# Nanobody interface on a putative glutaredoxin from Candidatus Dojkabacteria

## The surface being covered

The target is Putative glutaredoxin.1 from Candidatus Dojkabacteria, and the sequence shown may be one domain of it. The binder is a nanobody, a single antibody domain that reaches its target mainly through three loops: CDR1, CDR2 and CDR3. It lies across two stretches of target helix and the loops at the two chain ends. The surface is mixed: greasy and aromatic side chains sit beside positively charged arginine and lysine. A good partner therefore has to offer both nonpolar bulk and well-placed negative charge.

Structures and binding outcomes alike are computed here, not measured, and whether any of these designs really binds is unknown.

Target sequence: MNVRDDITKITMYSTSWCGDCVRARMFFDRFKIDYIEVDIEEQPDAEMVMRQLSGGRRSVPTIHIEYKDNAPADLLIEPDFNELAKTFLL

Starting nanobody sequence: QVQLQESGGGLVQPGGSLRLSCAASGSSFSDNFYGWYRQDPGKGRELVALITSEGFKTYAGSVKGRFTISRDNAKNTVYLEMSSLKPEDTAVYYCNAIVFDEDYPLLDFWGQGTQVTVSS

Structure prediction before any mutation:
């Protein structure tokens, strides 16, 4: 599987009812990509963290990607399947 | 519902070339992702190549530079052009369609497979 090997941590900020979040979960599961999911309705401080990362946006899913060697992190906001593929598959 | 039929497999010498084809029928071809997977006996299927609806292509590291995935939306056909073939490429190759619908399920469809054998 050609998942990027420079990623150290993937965190998805989500809600249980969000359709775009379901799509992201299905993508990660289908391509066996490990991630941490944080439900912003179950963890009140998590929404604040998500908004700080996104410059104030309250959009779900917001996916935070951390890299080896302290390379700058990336953020995906409401990505579609093509964006997910371009980001996570080499 | 998508039906997939592979063709083009066979016996080839190391260093040789083959072109696999996958004819797709059913739902809208252009909206789907397509992939080629391969499987050794007793092992799981592994991704070889994938092409998205927007034309993004990705390859397993072991085949990058030797294999090319492409799609012809007019013919509803996906191709895998294989060159510089090695004995390690011997496997059953499966065409895969990933279908998305408006209720956000991700559905996988698979062909029956075509055997590729690389042997001197």
């Amino acid at each position: 599987m050609n998942v990027r090997d420079d990623i150290t941590k993937i965190t998805m900020y989500s809600t249980s009812w969000c359709g775009d979040c379901v799509r992201a979960r299905m993508f990660f599961d289908r391509f066996k990509i490990d991630y941490i999911e944080v439900d912003i309705e179950e963890q009140p401080d998590a929404e604040m963290v998500m908004r700080q990362l996104s410059g104030g946006r309250r959009s779900v899913p917001t996916i935070h990607i951390e890299y080896k060697d302290n390379a700058p992190a990336d953020l995906l906001i409401e990505p579609d399947f093509n964006e997910l593929a371009k980001t996570f598959l080499l | 519902q998508v039906q997939l039929q592979e063709s083009g497999g066979g016996l080839v010498q190391p260093g040789g070339s083959l072109r696999l084809s996958c004819a797709a029928s059913g739902s809208s071809f252009s909206d789907n992702f397509y992939g080629w997977y391969r499987q050794d006996p007793g092992k799981g299927r592994e991704l070889v190549a994938l092409i998205t609806s927007e034309g993004f292509k990705t390859y397993a590291g072991s085949v990058k530079g030797r294999f090319t995935i492409s799609r012809d939306n007019a013919k509803n056909t996906v191709y895998l052009e294989m060159s510089s073939l090695k004995p390690e490429d011997t496997a059953v190759y499966y065409c895969n369609a990933i279908v998305f619908d408006e209720d956000y399920p991700l559905l996988d469809f698979w062909g029956q497979g075509t055997q590729v054998t690389v042997s001197s």

Residues are numbered sequentially along each chain.

In the starting model, CDR3 covers the first helical stretch. Binder Leu106 packs on target Met26, Arg30 and Phe81, while binder Asp108 forms a salt bridge with target Arg30. CDR2 covers the second stretch and the C-terminal end: binder Glu54 pairs with target Lys86, and binder Phe56 packs on target Ala85 and Lys86. CDR1 adds binder Phe33, against target Phe81 and Asn82. Each variant below is compared with the parent, the best design so far.

## The start of CDR3 and the CDR1 aromatic

The first variant carries Asn96 to Thr and Ile98 to Val, both in CDR3. In the parent, Asn96 hydrogen-bonds to target Arg30, and Ile98 packs on target Arg30 and Phe31.

Computed against the parent, Asn96 to Thr with Ile98 to Val is strongly negative for binding. The parent stays as it is. The model no longer places the binder dependably, so there are no new contacts to read. Both new side chains are smaller, which may weaken this patch, but the edits are not separated.

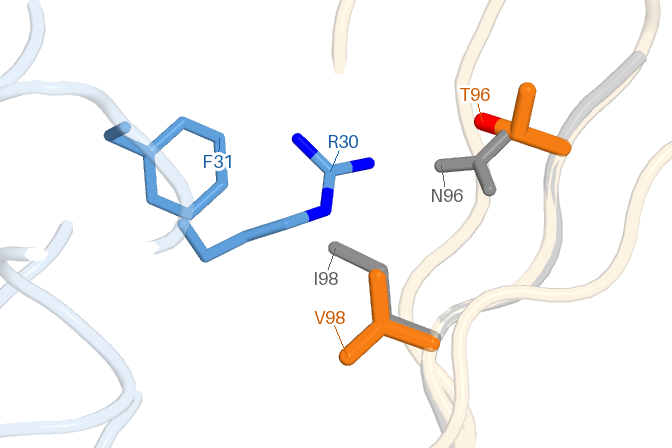
Asn96 to Thr and Ile98 to Val beside target Arg30 and Phe31, laid onto the earlier design's pose, with the old side chains gray, the new ones orange and the target's residues blue. Here and below, any dashes link polar atoms that lie close in one sampled model; the text follows the consensus of the predictions, so the two can differ.

The next variant pairs Phe33 to Trp in CDR1 with Glu54 to Asp in CDR2. Phe33 packs on target Phe81 and Asn82. Glu54 packs on Asn82, makes a backbone hydrogen bond to it and forms a salt bridge with Lys86, but also sits near the like-charged target Asp80.

With Phe33 to Trp and Glu54 to Asp, the predicted hold of the binder on the target tightens. Both edits carry forward into the new parent. Trp33 now packs on target Phe27, Phe31, Phe81, Asn82 and Ala85, and hydrogen-bonds to Asn82. Asp54 keeps the Lys86 salt bridge and the packing on Asn82, while binder Thr52 loses its hydrogen bond to Asn82. The larger aromatic surface of Trp is a plausible contributor, though the pair shares the credit.

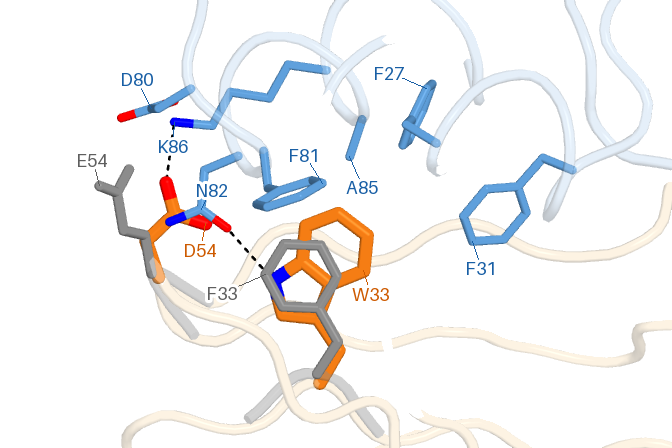
Phe33 to Trp and Glu54 to Asp, with target Phe27, Phe31, Asp80, Phe81, Asn82, Ala85 and Lys86.

## CDR2 over the second helix and the C-terminal end

This variant carries Phe56 to Pro and Tyr59 to Lys. Phe56 packs on target Ala85 and Lys86, and the backbone of Tyr59 hydrogen-bonds to target Asn2.

Incorporating Phe56 to Pro and Tyr59 to Lys is predicted to reduce affinity sharply. The parent is retained. The model finds no reliable placement for the variant, so its contacts cannot be compared. Pro lacks the aromatic ring of Phe, a likely loss on this surface, but the part played by Lys59 is unresolved.

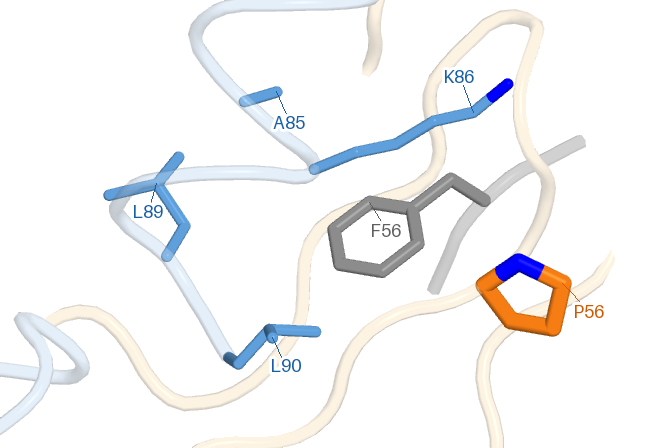
Phe56 to Pro near target Ala85, Lys86, Leu89 and Leu90, laid onto the earlier design's pose.

Back at the start of CDR3, a variant combines Asn96 to His with Ile98 to Val. Asn96 still hydrogen-bonds to target Arg30 in the parent, whereas Ile98 now has only slight contact with Arg30 and Phe31.

Introducing Asn96 to His and Ile98 to Val is predicted to lower binding to the target by a wide margin. Neither edit is kept. Again the binder has no trustworthy position in the model. His differs from Asn in size and shape and may not preserve the polar contact with Arg30, but Ile98 to Val is present here too.

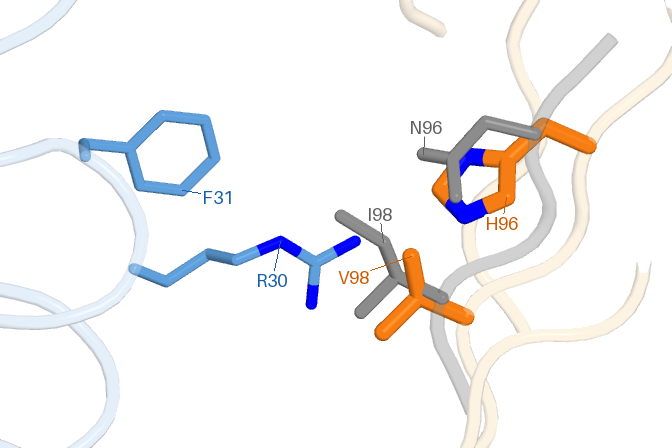
Asn96 to His and Ile98 to Val, with target Arg30 and Phe31.

The next variant brings together Asp54 to Asn and Thr58 to Ser. Asp54 packs on target Asn82 and forms the salt bridge with Lys86; Thr58 packs on target Leu89.

Following Asp54 to Asn and Thr58 to Ser, predicted binding to the target is reduced. The parent remains in place. Asn54 still packs on Asn82 but has no salt bridge, and binder Ser53 loses its hydrogen bond to Asn82. Ser58 packs on target Met1 and Leu89, and binder Leu47 and Leu106 gain packing on Phe31 and Phe81. Losing the negative charge opposite Lys86 is a reasonable explanation, not an isolated one.

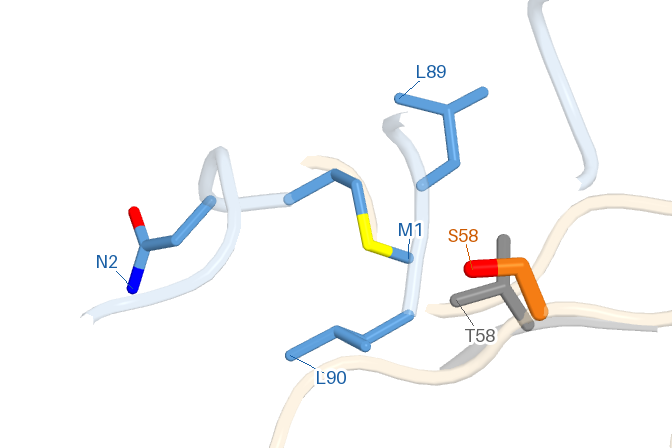
Thr58 to Ser, with target Met1, Asn2, Leu89 and Leu90.

Thr58 to Ser also appears alongside Phe100 to Tyr in CDR3. In the parent, Thr58 packs on target Leu89 and Phe100 packs on target Phe81.

The binder bearing Thr58 to Ser and Phe100 to Tyr is predicted to underperform the parent, which is kept. The Ser58 side chain hydrogen-bonds to the backbone of Leu90. Tyr100 packs on and hydrogen-bonds to target Arg23, but no longer packs on Phe81. Leu106 gains packing on Phe81, while Asp108 loses its packing on Arg30. Exchanging a nonpolar contact for a polar one may be unfavorable here, though Ser58 could also contribute.

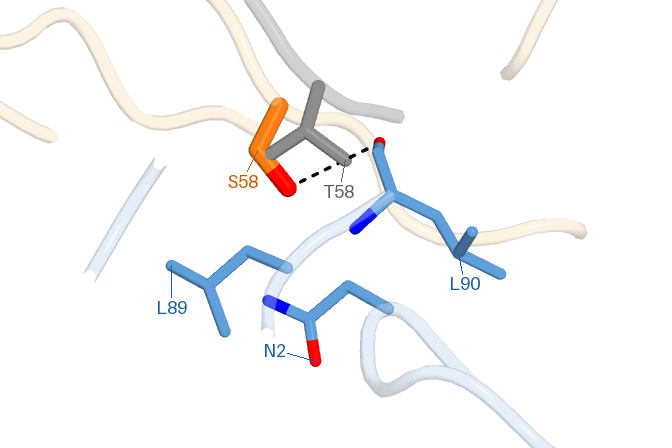
Thr58 to Ser, with target Asn2, Leu89 and Leu90.

## The CDR3 tip and its neighbors

A single edit follows: Pro105 to Tyr, in CDR3. Pro105 packs on target Met26.

Computed against the parent, Pro105 to Tyr is positive for binding, and it carries forward. Tyr105 packs on target Val22 as well as Met26, and neighboring binder Tyr104 gains packing on target Gly19. The larger aromatic side chain probably helps by covering more of this helix. With no other edit present, the predicted gain belongs to this substitution.

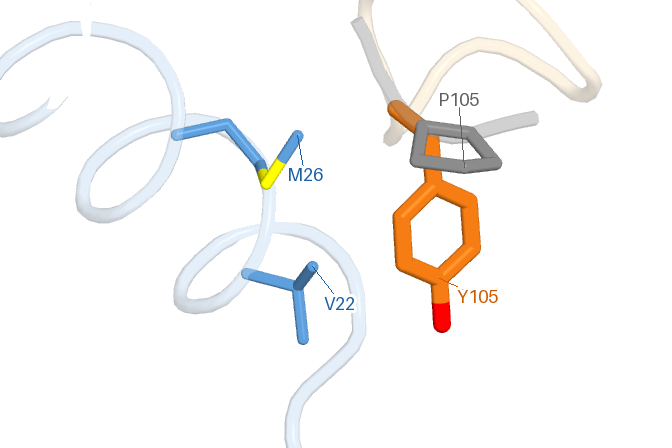
Pro105 to Tyr, with target Val22 and Met26.

The next variant has Asn96 to Gln and Leu106 to Tyr. Asn96 hydrogen-bonds to target Arg30; Leu106 packs on target Met26, Arg30 and Phe81.

With Asn96 to Gln and Leu106 to Tyr, the modelled hold of the binder on the target loosens greatly. The parent does not change. Gln96 keeps the hydrogen bond to Arg30, and Tyr106 keeps all of Leu106's packing while adding a hydrogen bond to Arg30. Elsewhere, Trp33 loses packing on Phe27 and Asp108 loses packing on Arg30. These modest losses do not fully explain so large a drop.

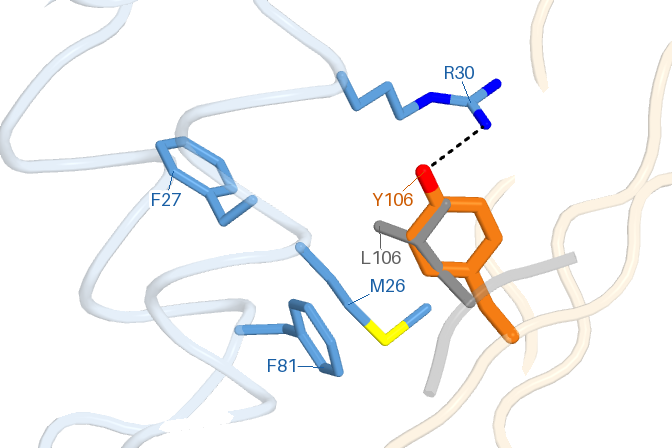
Leu106 to Tyr, with target Met26, Phe27, Arg30 and Phe81.

Asp54 to Ala and Asp103 to Gly come next. Asp54 packs on target Asn82 and pairs with Lys86, while Asp103 makes a hydrogen bond to target Arg23 through its backbone.

Incorporating Asp54 to Ala and Asp103 to Gly is expected to reduce affinity. The parent stands. Ala54 packs on Asn82 without the salt bridge, whereas Gly103 keeps the backbone hydrogen bond. Thr52 regains a hydrogen bond to Asn82, but Trp33 loses its own. The missing charge at position 54 is a likely factor, with the effect of Gly103 unresolved.

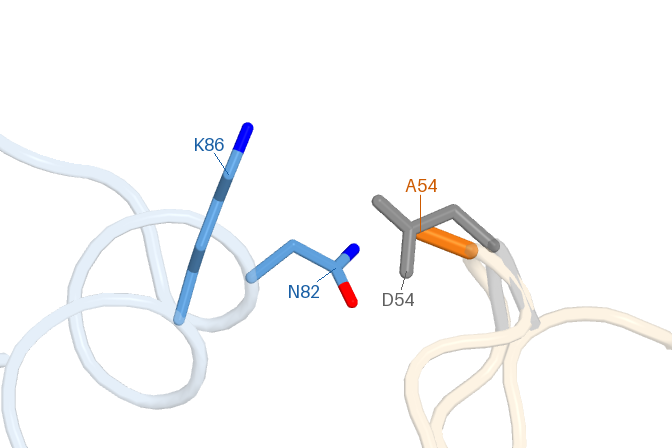
Asp54 to Ala, with target Asn82 and Lys86.

The following variant contains Asp54 to Ser and Tyr105 to Gly. Asp54 has the same contacts with target Asn82 and Lys86, and Tyr105 packs on target Val22 and Met26.

Introducing Asp54 to Ser and Tyr105 to Gly is predicted to lower binding to the target markedly. Both edits are dropped. Ser54 has only a light contact with Asn82 and no salt bridge; Gly105 is left with slight contact to Met26, and Tyr104 loses its packing on Gly19. Lost charge and lost aromatic bulk may both matter, in unknown proportions.

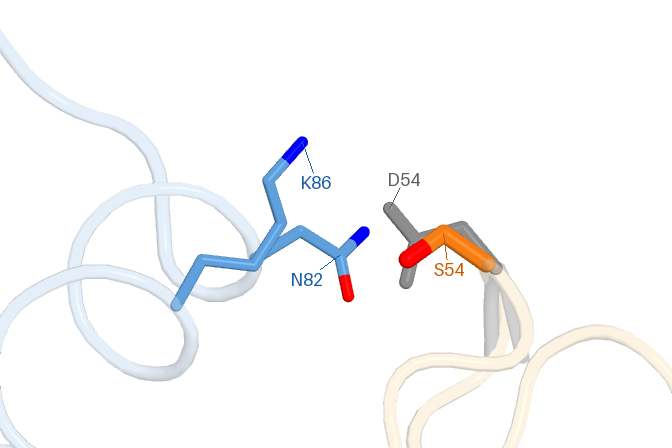
Asp54 to Ser, with target Asn82 and Lys86.

Thr58 to Ser now occurs with Asp101 to Ser in CDR3. The Thr58 side chain hydrogen-bonds to the backbone of target Leu89 and packs on that residue. Asp101 has no steady contact with the target.

Following Thr58 to Ser and Asp101 to Ser, predicted binding to the target is enhanced. Both edits enter the parent. Ser58 makes only light contact with Leu89 and Leu90, and Ser101 remains without a steady partner. The contacts do not explain the improvement, and the two edits cannot be credited separately.

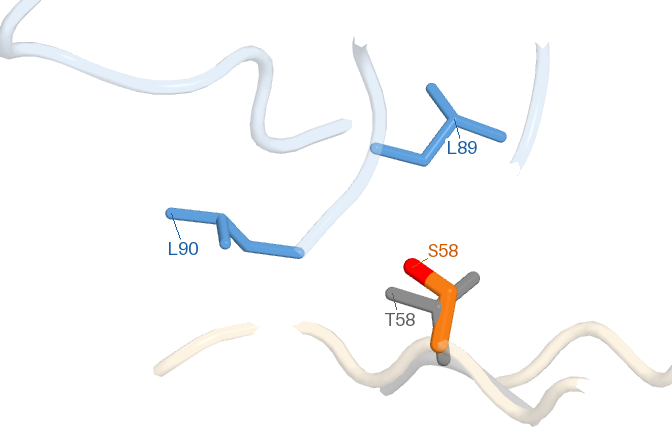
Thr58 to Ser, with target Leu89 and Leu90.

## The two acidic anchors

This variant carries Asp54 to Glu and Asp108 to Ser. Asp54 pairs with target Lys86, and Asp108 packs on and pairs with target Arg30.

The binder bearing Asp54 to Glu and Asp108 to Ser is predicted to fall far short of the parent, which is retained. No settled placement emerges, so the new contacts are unknown. Glu keeps the negative charge at position 54, but Ser cannot replace the charge at 108; losing the Arg30 salt bridge is thus a plausible cause, though not a tested one.

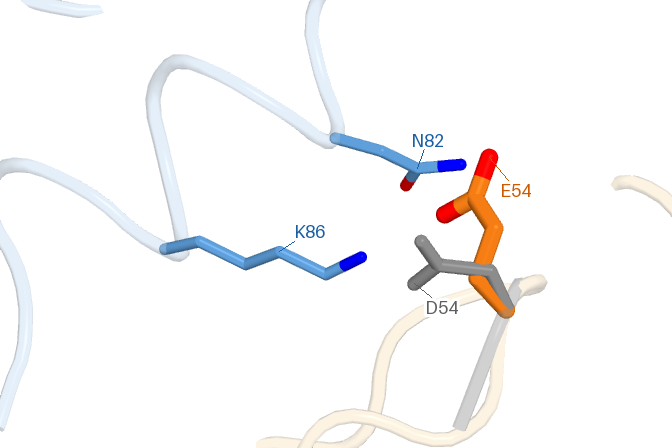
Asp54 to Glu, with target Asn82 and Lys86, laid onto the earlier design's pose.

## Loop positions beside the contact surface

Val99 to Thr and Glu102 to Asp form the next variant. Neither CDR3 residue has a steady target contact in the parent.

Computed against the parent, Val99 to Thr with Glu102 to Asp is flat for binding, and the parent is kept. Thr99 and Asp102 also lack steady contacts, which fits the small effect.

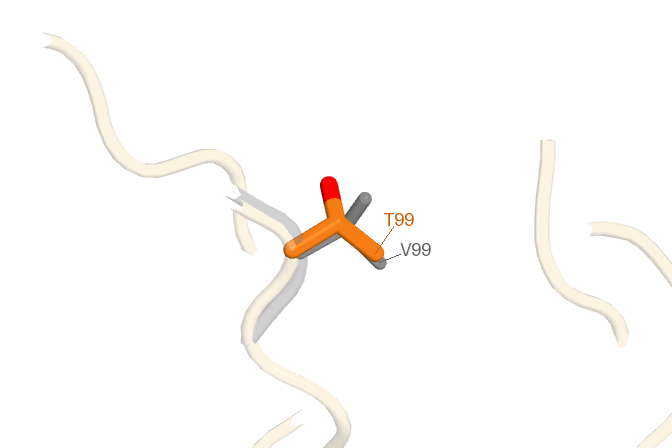
Val99 to Thr, with no target residue close enough to be drawn.

Glu102 to Asp is then taken alone. Glu102 still has no steady partner on the target.

With Glu102 to Asp, the predicted hold of the binder on the target is essentially unchanged. The edit is not adopted. Asp102 makes no steady contact either, and it retains the negative charge, so little difference is expected.

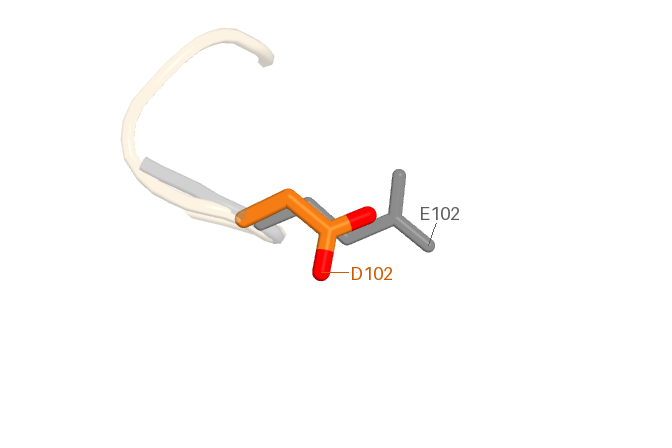
Glu102 to Asp, with no target residue close enough to be drawn.

Another variant joins Lys57 to Ile in CDR2 with Glu102 to Asp. Both parent residues lack steady target contacts.

Incorporating Lys57 to Ile and Glu102 to Asp is predicted not to alter affinity appreciably. The parent is unchanged. Ile57 lightly touches target Leu90, Asp102 remains unpaired, and binder Leu47 loses packing on Met1. So slight a new nonpolar contact probably adds little.

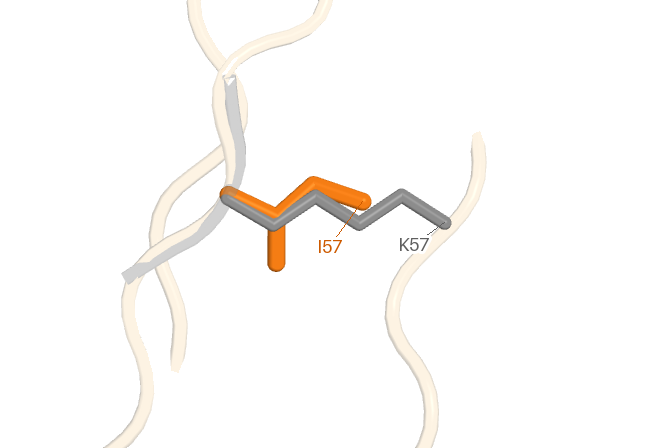
Lys57 to Ile, with no target residue close enough to be drawn.

Val99 to Thr next accompanies Leu107 to Glu, also in CDR3. Neither original side chain holds a steady target contact.

Introducing Val99 to Thr and Leu107 to Glu is predicted to leave binding to the target about intact. Neither edit is taken up. Thr99 and Glu107 have no steady contacts, though Tyr105 loses packing on Met26. The edited positions' distance from the interface probably limits their effect.

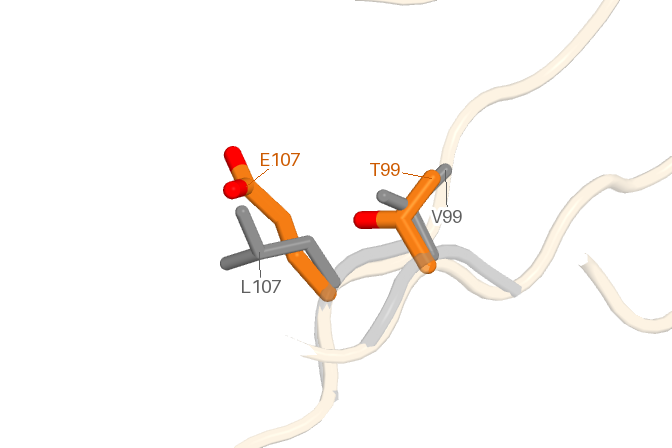
Val99 to Thr and Leu107 to Glu, with no target residue close enough to be drawn.

Lys57 to Ile and Leu107 to Glu make up another variant. Again, neither parent residue contacts the target steadily.

Following Lys57 to Ile and Leu107 to Glu, predicted binding to the target is virtually unaltered, and the parent stays. Ile57 brushes Leu90, Glu107 finds no steady partner, and Tyr105 again loses packing on Met26. The new contact is probably too slight to matter much.

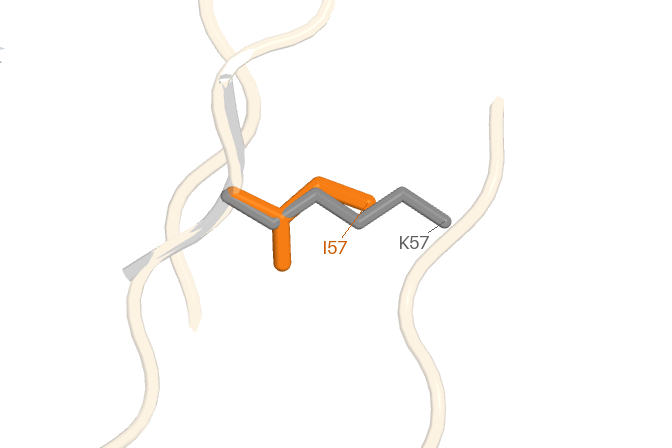
Lys57 to Ile, with no target residue close enough to be drawn.

## Aromatic side chains in CDR2 and CDR3

This variant contains Phe56 to Val and Phe100 to Tyr. Phe56 packs on target Ala85, Lys86 and Leu89, while Phe100 packs on target Phe81.

The binder bearing Phe56 to Val and Phe100 to Tyr is predicted to underperform the parent by a wide margin. Neither edit is kept. The model offers no dependable pose or new contacts. Val is smaller than Phe and has no ring, so lost coverage at position 56 is a likely contributor, but Tyr100 may share the effect.

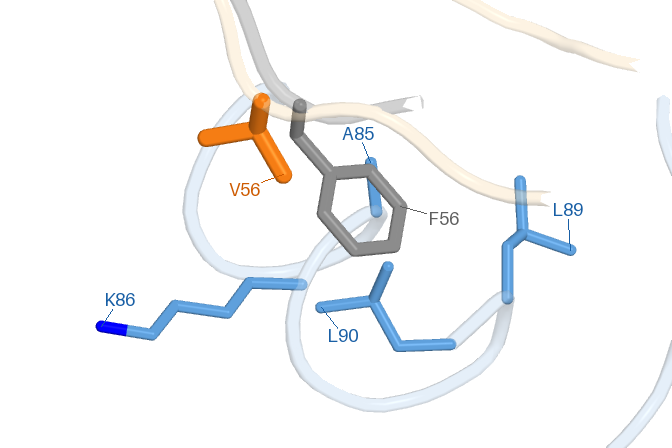
Phe56 to Val, with target Ala85, Lys86, Leu89 and Leu90.

## The resulting design

The best design is the parent carrying Phe33 to Trp, Glu54 to Asp, Thr58 to Ser, Asp101 to Ser and Pro105 to Tyr. It is predicted to bind far better than the starting nanobody, with a confidently modelled interface.

Final nanobody sequence: QVQLQESGGGLVQPGGSLRLSCAASGSSFSDNWYGWYRQDPGKGRELVALITSDGFKSYAGSVKGRFTISRDNAKNTVYLEMSSLKPEDTAVYYCNAIVFSEDYYLLDFWGQGTQVTVSS

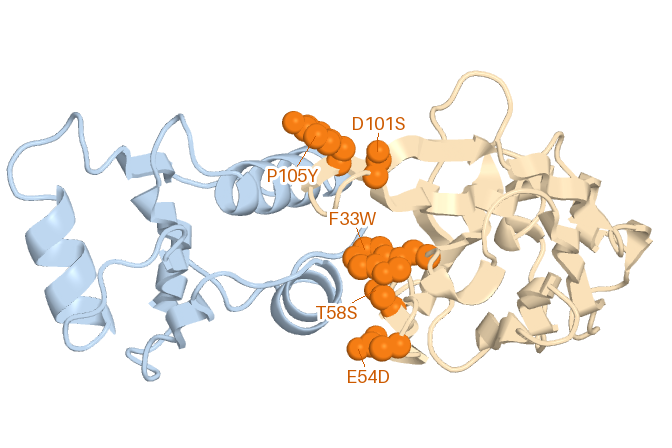
The whole final complex, with the target pale blue, the binder pale orange and the side chains that differ from the start shown as orange spheres.

## What this target wants from a binder

The predictions favor broad aromatic and nonpolar side chains against the helices. Trp33 spans target Phe27, Phe31, Phe81, Asn82 and Ala85; its gain arrives together with Asp54. Tyr105 has the clearest support, because replacing Pro there is tested alone. Phe56 suits the Ala85, Lys86 and Leu89 patch: both Pro and Val appear in much weaker variants, though always with a second edit. Leu106 and Phe100 are also best left as they are, since their Tyr variants fare worse in company with other edits.

Negative charge is favored opposite the target's basic residues. Asp54 faces Lys86, and variants with Asn, Ala or Ser there lose the salt bridge and fare worse. Glu can form that bridge in the starting design, so its later failure alongside Asp108 to Ser does not rule it out. Asp108 faces Arg30 and is prudent to keep. So is Asn96: Thr, His and Gln all occur in much weaker variants, even though Gln keeps the hydrogen bond to Arg30, and none is tested alone.

Ser58 is acceptable in the final setting, but its results depend on its companions, and the benefit shared with Ser101 has no clear contact-based explanation. Positions 57, 99, 102 and 107 tolerate the tested changes with little predicted effect, so they offer room for variation more than a route to stronger binding. The main things to avoid are shrinking the aromatic contacts, removing the acidic partners of Lys86 and Arg30, and assuming that an added hydrogen bond will make up for disruption elsewhere.